Scientist: Let's start with the sequences. The target is the small subunit of 3-isopropylmalate dehydratase from Hyphomicrobiales, an enzyme of leucine biosynthesis; the stretch used may be one domain of it: MRKIDRLVSPAACLMADNISTDIISPSYLYLRPRSAYATGLFSPWRYNEDGSPNADFPLNQPGMGEAKILVTGPNFGCGSSREIAVWCLQDYGIDCVIGTSFGDIFFENALKSGLVAIKLAEADVERLVSVLQVSDQPVLVVDLTSQTIGMPDATAMPFAMDEFRRTAHIDGLDEIDIILRCLPDIESFQHRAHTETPWLLESTRPAIQS
The starting binder is an antibody Fv, its VH and VL each numbered straight along the chain: VH: EVQLVESGGGLIQPGGSLRLSCAASGLILEDYVMSWVRQAPGKGLEWVSVIVDDSNIRYADSVKGRFTISRDNSKNTLYLQMNSLRAEDTAVYYCARLDWNKSSWGQGTLVTVSS VL: DIQMTQSPSSLSASVGDRVTITCQASQDILILLNWYQQKPGKAPKLLIYDADELQTGVPSRFSGSGSGTDFTFTISSLQPEDIATYYCQQSYKLELTFGQGTRLEIK

Predicted complex (target, then binder):
Amino acid sequence: MRKIDRLVSPAACLMADNISTDIISPSYLYLRPRSAYATGLFSPWRYNEDGSPNADFPLNQPGMGEAKILVTGPNFGCGSSREIAVWCLQDYGIDCVIGTSFGDIFFENALKSGLVAIKLAEADVERLVSVLQVSDQPVLVVDLTSQTIGMPDATAMPFAMDEFRRTAHIDGLDEIDIILRCLPDIESFQHRAHTETPWLLESTRPAIQS
Amino acid sequence: EVQLVESGGGLIQPGGSLRLSCAASGLILEDYVMSWVRQAPGKGLEWVSVIVDDSNIRYADSVKGRFTISRDNSKNTLYLQMNSLRAEDTAVYYCARLDWNKSSWGQGTLVTVSS
Amino acid sequence: DIQMTQSPSSLSASVGDRVTITCQASQDILILLNWYQQKPGKAPKLLIYDADELQTGVPSRFSGSGSGTDFTFTISSLQPEDIATYYCQQSYKLELTFGQGTRLEIK
């Protein structure tokens, strides 16, 4: 996965509950090559009926064309479990999603593909959004080393992240690297239990994409 | 050259079962979204089912619970298991790849459901 | 599922006539609408994709337009070989539903 330890970017607020993978990565994208994923991201909301950009959609607003950070409502990425939703976000240029919760499989797929997903308490998301909405420069500094989000009002907000997940992003671990880091625990388990460990040798690494 | 060849059609009584097969050459079925489309004699095209992968399958309301689409990637073959067949299931069944900008169709196989 | 409604169900026209067929979707499908031609005893053939994009090898007398819910298919100058049934089909959802078809005949 791509290394991310510190990210400085405008942040767009897409504050709706239960944004499903049908909105993030509409099913017509299964019929299209990966080159269509960036254009297809949020297409039910991002475009008008005639295919023109919806000016009210957060990523289409002035200054948000280069945004790499998305702030969302709870349960982002709910619905069907597919890597395509994460790939659409990444191909568009989103590197980090911040919200109170995520669909379980979306959250796992985010790690697999190197998309940073940060869970915050509801009050912290509300504060984050309020500071962004009143700022002339709605830029966040997401620092995985210090586990802080630097905000436009010059304050910082801490966030919790699982240590394995955090180091996977910082070090840019691939599937083989993850297996190698688990090897001491697997060897201890195998020694005691005489169990077959198919995940060590049965990599599901994707084929070369696009 | 892409070729899709359906087989397994025939005459069956109502309530019976058939399994249709679609052997592919010139494309690897695992790489594509595959569909079954049917056409009753003298009628229009009706989409029946689509498979993206084992966890992403869709069925027309008229066949849900009775038909099962599947694929065997080692044989490069698409299947349609049809159970509890009814007279209204009488049609030519096409195996199809229906991309946004391309389509590939088999010749079709006739299923007749008659008492 | 998205319902696709074509109009008319059938029509007769003379060689050289302009022919127009319409298709209406039960919901917004953006521009994700295809047109197929089916001749008797043959599998369908894709003519137009994404509302207005002509498939390779399709004569320029065929065209399409529309977006959202309302779409139009046009043959600018009807030829004898254009006798067929024409179908619209949405590609917005994986439930790849077709219109009921329009049978085109030569007078």
């Amino acid at each position: 996965m791509r290394k991310i330890d510190r990210l400085v970017s405008p942040a767009a607020c897409l504050m709706a509950d239960n944004i499903s993978t049908d909105i993030i990565s509409p099913s017509y994208l299964y019929l299209r090559p990966r080159s269509a994923y960036a254009t297809g991201l949020f297409s039910p909301w991002r475009y008008n009926e005639d295919g023109s950009p919806n000016a009210d959609f957060p990523l289409n607003q002035p200054g948000m064309g280069e945004a790499k950070i998305l702030v969302t409502g709870p349960n982002f990425g709910c619905g069907s479990s597919r890597e395509i939703a994460v790939w659409c976000l990444q191909d568009y240029g989103i590197d980090c999603v911040i919200g109170t919760s995520f669909g379980d499989i979306f959250f796992e797929n985010a790690l697999k593909s190197g998309l940073v997903a940060i869970k915050l308490a509801e009050a912290d998301v509300e504060r984050l959004v309020s500071v962004l909405q009143v700022s002339d420069q709605p830029v966040l500094v997401v620092d995985l080393t210090s586990q802080t989000i630097g905000m436009p009002d010059a304050t910082a907000m801490p966030f919790a992240m699982d240590e394995f997940r955090r180091t996977a992003h910082i070090d840019g671990l691939d599937e083989i690297d993850i297996i190698l880091r688990c090897l001491p625990d697997i060897e201890s388990f195998q020694h005691r239990a005489h169990t077959e460990t198919p995940w060590l040798l049965e990599s599901t690494r994707p084929a070369i994409q696009s | 050259e892409v070729q899709l060849v359906e087989s397994g059609g025939g005459l069956i009584q109502p309530g019976g079962s058939l399994r249709l097969s679609c052997a592919a050459s010139g494309l690897i079925l695992e790489d594509y979204v595959m569909s079954w489309v049917r056409q009753a004699p003298g009628k229009g095209l009706e989409w029946v089912s689509v498979i993206v992968d084992d966890s992403n399958i869709r069925y027309a309301d008229s066949v849900k619970g009775r038909f099962t689409i599947s694929r065997d990637n080692s044989k490069n073959t698409l299947y349609l298991q049809m159970n509890s067949l009814r007279a209204e299931d009488t049609a030519v069944y096409y195996c199809a790849r229906l991309d946004w900008n391309k389509s590939s169709w088999g010749q079709g196989t006739l299923v007749t459901v008659s008492s | 599922d998205i319902q696709m409604t074509q109009s008319p169900s059938s029509l007769s026209a003379s060689v050289g006539d302009r022919v127009t067929i319409t298709c209406q979707a039960s919901q917004d499908i953006l521009i994700l609408l295809n047109w197929y031609q089916q001749k008797p005893g043959k599998a369908p053939k894709l003519l137009i994709y994404d509302a207005d994009e002509l498939q390779t090898g399709v004569p320029s007398r065929f065209s399409g337009s529309g977006s959202g819910t309302d779409f139009t298919f046009t043959i600018s100058s009807l030829q004898p070989e254009d006798i067929a049934t024409y179908y619209c089909q949405q590609s917005y959802k994986l439930e790849l539903t077709f219109g009921q078809g329009t049978r085109l005949e030569i007078k």
How does it sit?

Colleague: Nothing here has been measured: the structures and the effects on binding are all computed. In the model, the Fv covers target residues 26 to 33, with Ser43 to Asp50 on one side and Arg82 on another. VH Val33 and Val52 lie against target Tyr30, and VH Trp100 covers target Arg32 and Pro33. VL Leu32 and Tyr92 meet target Tyr28, VL Leu94 touches Ser27, Tyr30 and Leu31, and VL Asp50 forms a salt bridge with Arg32. Two spots put like charges together: VH Arg58 near target Arg82, and VL Asp28 near target Glu49.

Scientist: Call the best design so far the reference. The first design combines VH Asp99Tyr, in CDR-H3, with VL Asp28Asn, in CDR-L1. How does it do?

Colleague: It is predicted to bind better, so both edits carry forward. VH Asp99 only grazes target Leu31. Tyr99 lies against Leu31, Arg32 and Pro33, and its side chain hydrogen-bonds to the backbone of Arg32. VL Asn28 still touches target Glu49, now without acid facing acid. The larger aromatic surface and the eased repulsion may both help, but this design can't separate them. One contact goes: the backbone hydrogen bond from VL Leu94 to Ser27.

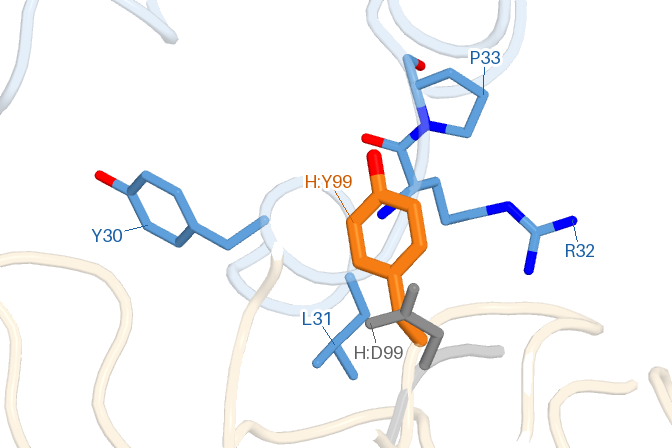
Close-up of VH Asp99Tyr, with the old side chain in gray, the new one in orange and target residues Tyr30, Leu31, Arg32 and Pro33 in blue. Throughout, dashed lines are the polar contacts of just the one model drawn; the text goes by what most predictions agree on, which may be fewer bonds.

Scientist: Next come VH Glu30Leu, in CDR-H1, and VL Ser91Arg, in CDR-L3. What happens?

Colleague: A large predicted loss, and the reference stays as it is. VH Glu30 has no steady contact to lose, while VL Ser91 lightly touches target Tyr28 and Leu31. With both edits in, the model finds no placement it trusts, so there are no new contacts to read. A bulky positive side chain close to target Arg32 is a plausible problem, though the blame can't be assigned.

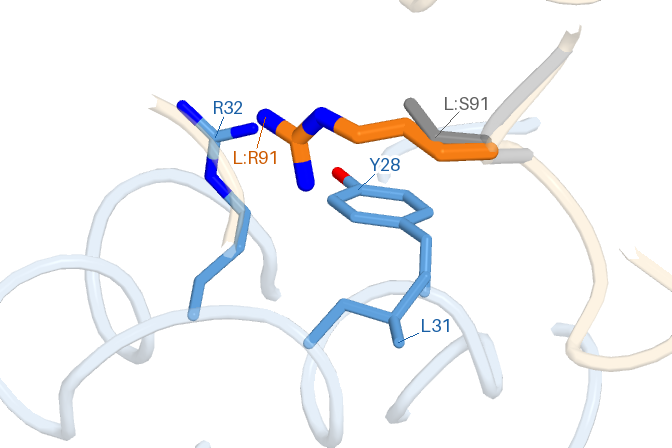
Close-up of VL Ser91Arg, laid onto the earlier design's pose, with target Tyr28, Leu31 and Arg32.

Scientist: What about VH Asn56Leu, in CDR-H2, with another change at the same light-chain position, VL Ser91Asp?

Colleague: This design is predicted to bind better, and both edits join the reference. VH Asn56 makes slight contact with target Tyr30; Leu56 lies against Tyr30 and Arg82. VL Asp91 forms a salt bridge with target Arg32, which Ser91 doesn't reach. VH Asp53, itself unchanged, also pairs with Arg82, while VL Leu96 loses its contact with Leu31. Opposite charge near Arg32 probably helps, but the leucine arrives in the same step.

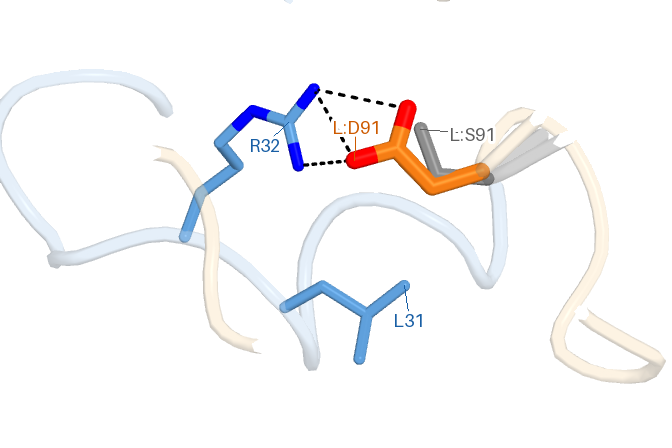
Close-up of VL Ser91Asp, with target Leu31 and Arg32.

Scientist: Now VH Leu56Asp together with VH Trp100Ala, in CDR-H3. Does the reference change?

Colleague: No, the design shows a predicted loss. Asp56 gives up the contact with target Tyr30 and gains a salt bridge with Arg82. Ala100 keeps the backbone-to-backbone hydrogen bond with Leu31, but the tryptophan's cover over Arg32 and Pro33 is gone. My inference is that one new charge pair doesn't repay that much lost surface.

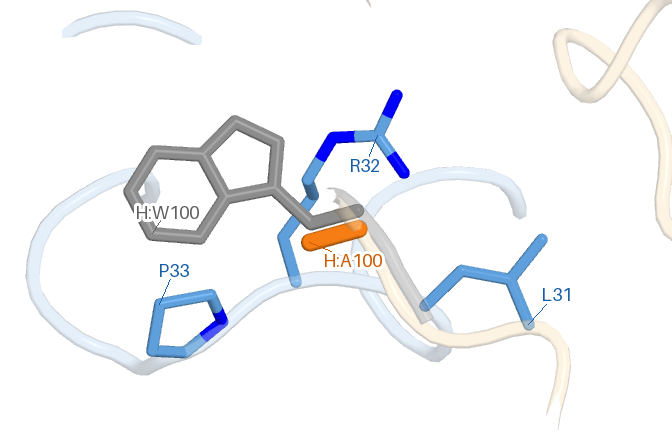
Close-up of VH Trp100Ala, with target Leu31, Arg32 and Pro33.

Scientist: And VH Leu98Ile, in CDR-H3, with VL Leu94Phe, in CDR-L3?

Colleague: The predicted loss is large, so neither edit is kept. In the reference, VH Leu98 just brushes target Leu31, while VL Leu94 sits against Ser27, Tyr30 and Leu31. The edited design has no reliable placement. The phenylalanine may be too big for a spot that leucine already fills, but that is a guess, and the isoleucine could matter too.

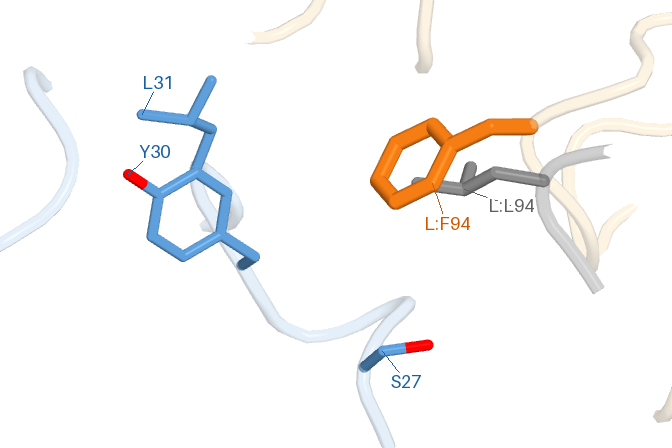
Close-up of VL Leu94Phe, with target Ser27, Tyr30 and Leu31.

Scientist: VH Trp100 comes up again, this time as Trp100Gln, with VL Tyr92Lys in CDR-L3. What do the predictions say?

Colleague: They give a large loss, and the reference holds. Gln100 keeps the backbone bond with target Leu31 and some contact with Arg32, but leaves Pro33. VL Tyr92 rests on target Tyr28; Lys92 loses that and gains only a backbone hydrogen bond to Ser27. Nearby, VL Leu30, Ser67 and Gly68 lose contacts with Ser43, Asp50 and Glu49. Swapping two aromatic side chains for polar ones likely strips away too much surface.

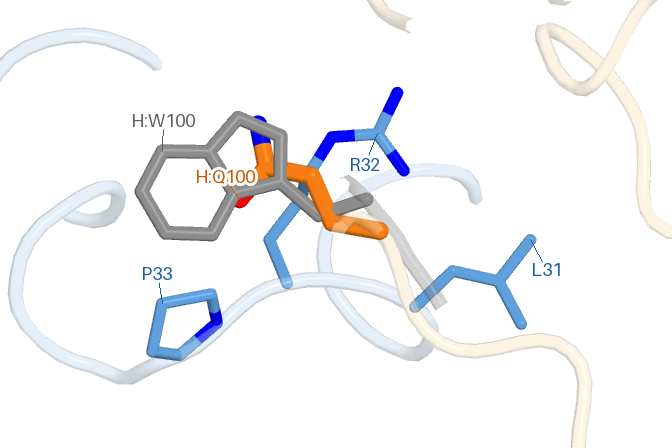
Close-up of VH Trp100Gln, with target Leu31, Arg32 and Pro33.

Scientist: How about VH Tyr99Arg with VL Asp91Ser?

Colleague: It is predicted to bind worse than the reference, which stays put. Arg99 keeps only light touches on target Leu31 and Pro33, without the tyrosine's hydrogen bond to the Arg32 backbone. Ser91 gives up the salt bridge with Arg32, and VH Trp100 loses its backbone bond with Leu31. Losing the tyrosine's broad contact is a likely part of this, though the lost salt bridge may count as well.

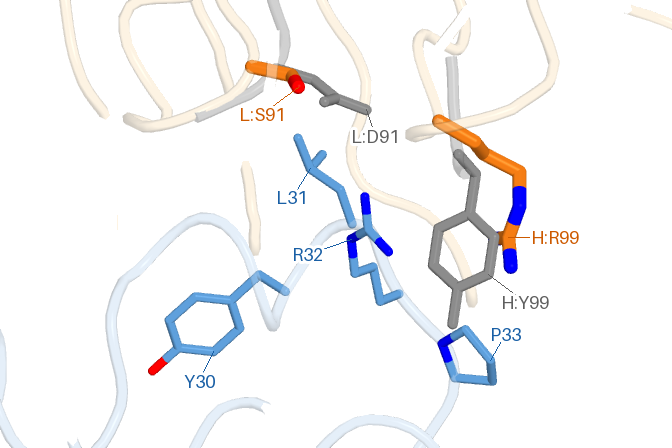
Close-up of VH Tyr99Arg and VL Asp91Ser, with target Tyr30, Leu31, Arg32 and Pro33.

Scientist: The next pair is all light chain: VL Tyr92His and VL Leu94Val. Is either worth keeping?

Colleague: Not as a pair: the design carries a predicted loss. His92 has only faint contact with target Ser27 and Tyr28, where Tyr92 sits firmly on Tyr28. Val94 still meets Tyr30 and Leu31 but no longer reaches Ser27, and VL Leu30 loses Ser43. Both new side chains are smaller, which probably leaves the target less well covered.

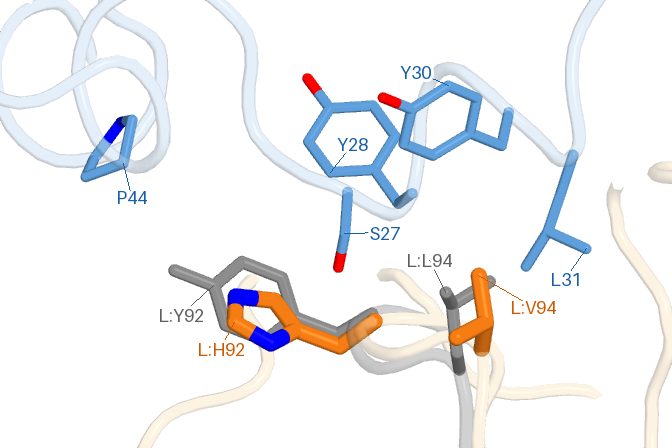
Close-up of VL Leu94Val and VL Tyr92His, with target Ser27, Tyr28, Tyr30, Leu31 and Pro44.

Scientist: VH Tyr99Asp and VL Asn28Asp bring back both starting residues, but in the current reference. Where does that land?

Colleague: At a predicted loss, so tyrosine and asparagine remain. Asp99 has no steady contact with the target at all. Asp28 still touches Glu49, but acid faces acid again. The salt bridge from VL Asp91 to Arg32 and the backbone bond from VH Trp100 to Leu31 also disappear. The missing aromatic contact is a reasonable explanation, with the renewed repulsion a possible addition.

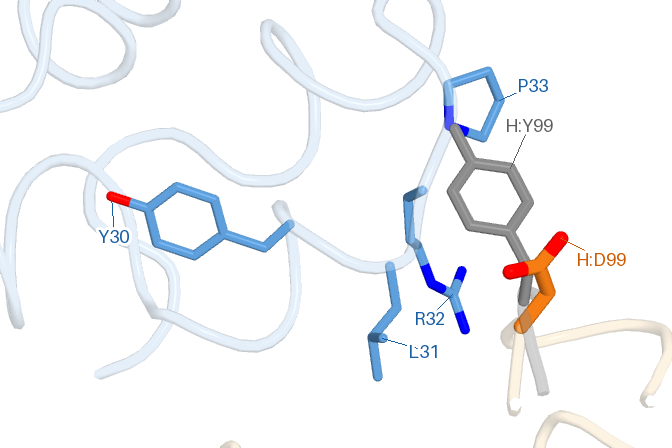
Close-up of VH Tyr99Asp, with target Tyr30, Leu31, Arg32 and Pro33.

Scientist: What if VH Tyr99 becomes histidine, Tyr99His, alongside VH Ser55Thr in CDR-H2?

Colleague: That too is predicted to bind worse, and the reference is unchanged. Thr55 keeps the hydrogen bond that Ser55 makes to target Arg82. His99 merely grazes Leu31, losing Arg32 and Pro33, and the same two neighboring bonds vanish as in the previous design. Since the contact at position 55 survives, the smaller ring at 99 is the likelier cause.

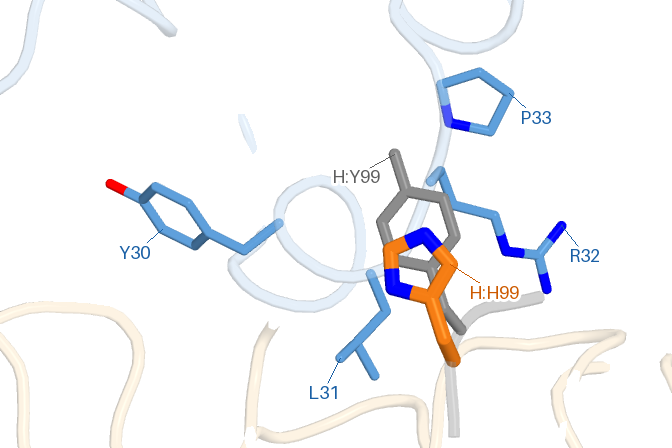
Close-up of VH Tyr99His, with target Tyr30, Leu31, Arg32 and Pro33.

Scientist: Then VL Asn28Ser and VL Leu32Met, both in CDR-L1. Any difference?

Colleague: Essentially none is predicted, and the reference keeps its own residues. Ser28 touches target Glu49 as Asn28 does, and Met32 stays against Tyr28 as Leu32 does. Each swap preserves the character of the side chain, uncharged and polar at 28, greasy at 32, which fits the flat result.

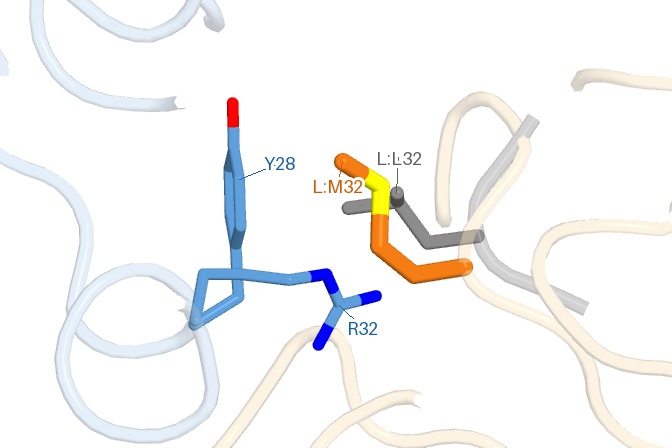
Close-up of VL Leu32Met, with target Tyr28 and Arg32.

Scientist: Next, two larger aromatics: VH Tyr99Trp and VL Leu94Tyr. How do they fare?

Colleague: Badly, with a large predicted loss; neither is adopted. The reference has VH Tyr99 along target Leu31 to Pro33 and VL Leu94 on Ser27, Tyr30 and Leu31. With the edits, the model can't settle on a position for the binder. Crowding is the natural suspicion, but without a trustworthy pose it can't be checked or pinned to one edit.

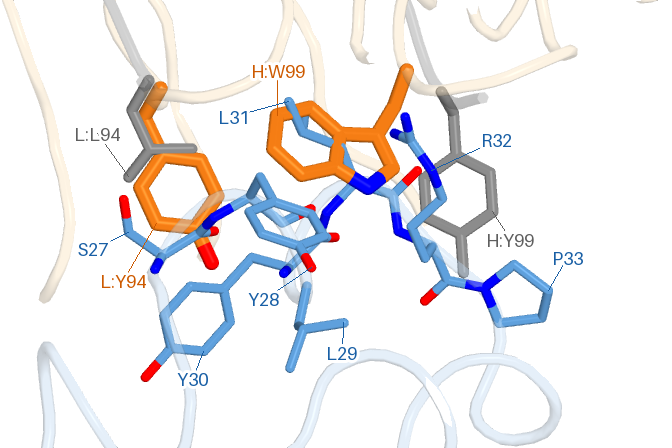
Close-up of VH Tyr99Trp and VL Leu94Tyr, laid onto the earlier design's pose, with target residues Ser27 to Pro33.

Scientist: VL Asn28Lys puts a positive charge near target Glu49, and VL Asp91Met removes the negative one near Arg32. What is the net effect?

Colleague: The prediction is a draw, so the reference stands. Lys28 keeps its contact with Glu49 and adds a salt bridge to it. Met91 loses the salt bridge with Arg32 and only skims Tyr28 and Leu31, and VL Leu30 drops Ser43. One charge pair may be standing in for the other, but the design doesn't show the two effects separately.

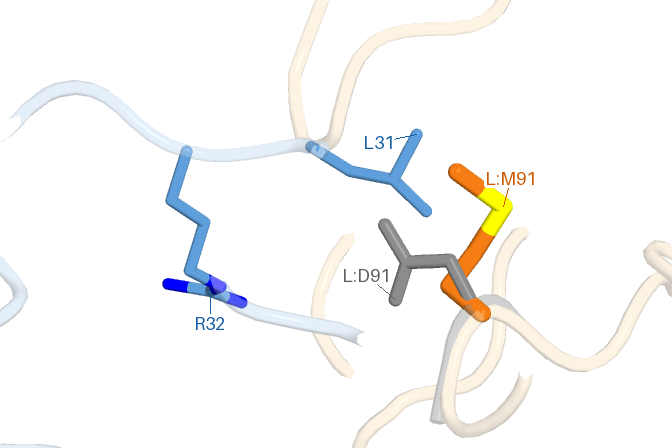
Close-up of VL Asp91Met, with target Leu31 and Arg32.

Scientist: And VL Asn28Arg, paired with VH Asp53Arg in CDR-H2?

Colleague: The design is predicted to bind worse, and nothing carries over. Arg28 forms a salt bridge with target Glu49, much as lysine does. VH Asp53, though, gives up its salt bridge with target Arg82, and Arg53 finds no steady contact. Placing positive charge near Arg82 is the likelier weakness.

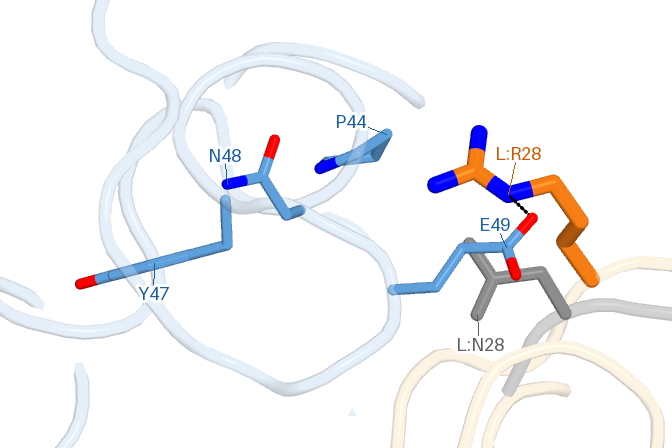
Close-up of VL Asn28Arg, with target Pro44, Tyr47, Asn48 and Glu49.

Scientist: Now VL Leu32Ile with VL Tyr92Trp. What changes?

Colleague: There is a predicted gain, and both edits enter the reference. Ile32 stays on target Tyr28, as leucine does. Trp92 spreads over Pro26, Tyr28 and Pro44, and its backbone hydrogen-bonds to Ser27 and to the backbone of Tyr28. VL Leu30 also reaches Tyr47, and VL Asp91 touches Leu31. The bigger aromatic surface at 92 probably contributes most, though isoleucine isn't tested apart from it.

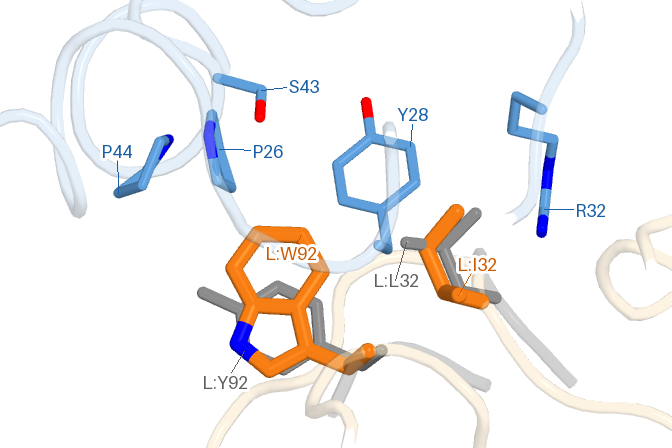
Close-up of VL Tyr92Trp and VL Leu32Ile, with target Pro26, Tyr28, Arg32, Ser43 and Pro44.

Scientist: One more design: VH Leu98Gly with VH Trp100Leu, both in CDR-H3. What does the model give?

Colleague: A large predicted loss, leaving the reference as it was. The binder shifts to a different pose, in which Leu100 sits on target Met15 and Glu126 and Gly98 has no steady contact. The tryptophan's hold on Arg32 and Pro33 is gone. Losing that large side chain may help unseat the binder, but the glycine could share the blame.

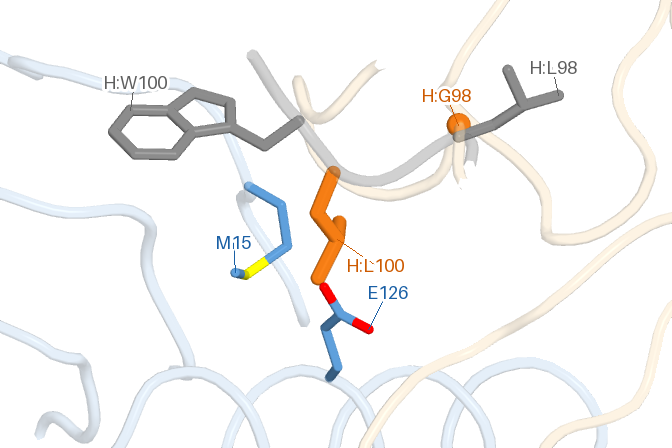
Close-up of VH Trp100Leu and VH Leu98Gly, with the old binder laid onto the new pose and target Met15 and Glu126 shown.

Scientist: So which design finishes best, and what does it carry?

Colleague: The one with VL Leu32Ile and Tyr92Trp, added to VH Asp99Tyr and Asn56Leu and VL Asp28Asn and Ser91Asp. Its predicted gain over the start is large, and its modelled interface is confident. The full sequences are: VH: EVQLVESGGGLIQPGGSLRLSCAASGLILEDYVMSWVRQAPGKGLEWVSVIVDDSLIRYADSVKGRFTISRDNSKNTLYLQMNSLRAEDTAVYYCARLYWNKSSWGQGTLVTVSS VL: DIQMTQSPSSLSASVGDRVTITCQASQNILIILNWYQQKPGKAPKLLIYDADELQTGVPSRFSGSGSGTDFTFTISSLQPEDIATYYCQQDWKLELTFGQGTRLEIK

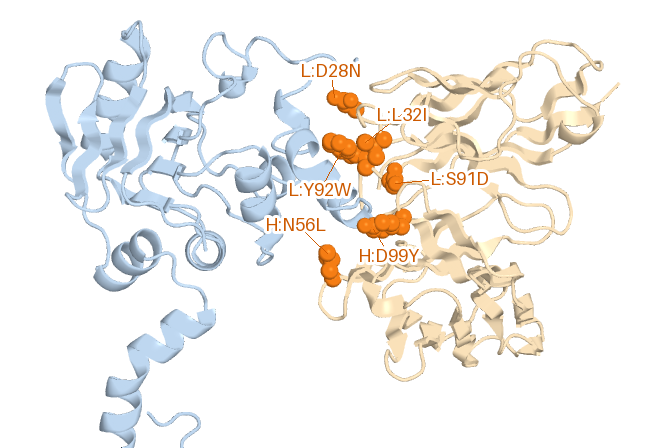
The whole final complex, with the target in pale blue, the binder in pale orange and the side chains that differ from the start as orange spheres.

Scientist: What, then, does this target want from a binder?

Colleague: The predictions favor broad aromatic cover over target Leu31 to Pro33, from VH Tyr99 and Trp100. Every replacement tried at either position comes with a predicted loss, though always beside another edit. VL 92 also favors an aromatic, with tryptophan ahead of tyrosine, while lysine and histidine appear only in losing pairs. VL 94 seems to want leucine: valine, phenylalanine and tyrosine all accompany losses. VL 32 accepts leucine, methionine or isoleucine against Tyr28.

Scientist: And the charges?

Colleague: Acids suit the target's arginines. VL Asp50 and Asp91 pair with Arg32, and VH Asp53 pairs with Arg82, where VH Ser55 adds a hydrogen bond and VH Leu56 a greasy contact. Asp91 looks helpful rather than essential, since methionine there, alongside Lys28, costs nothing overall. Near target Glu49, VL 28 does well with asparagine, serine or lysine, while an acid looks like a poor choice. What to avoid, on these predictions, is positive charge facing Arg32 or Arg82, and trading the large CDR-H3 side chains for small or polar ones. VH 30 and VH 98 stay unresolved, because their edits never appear alone.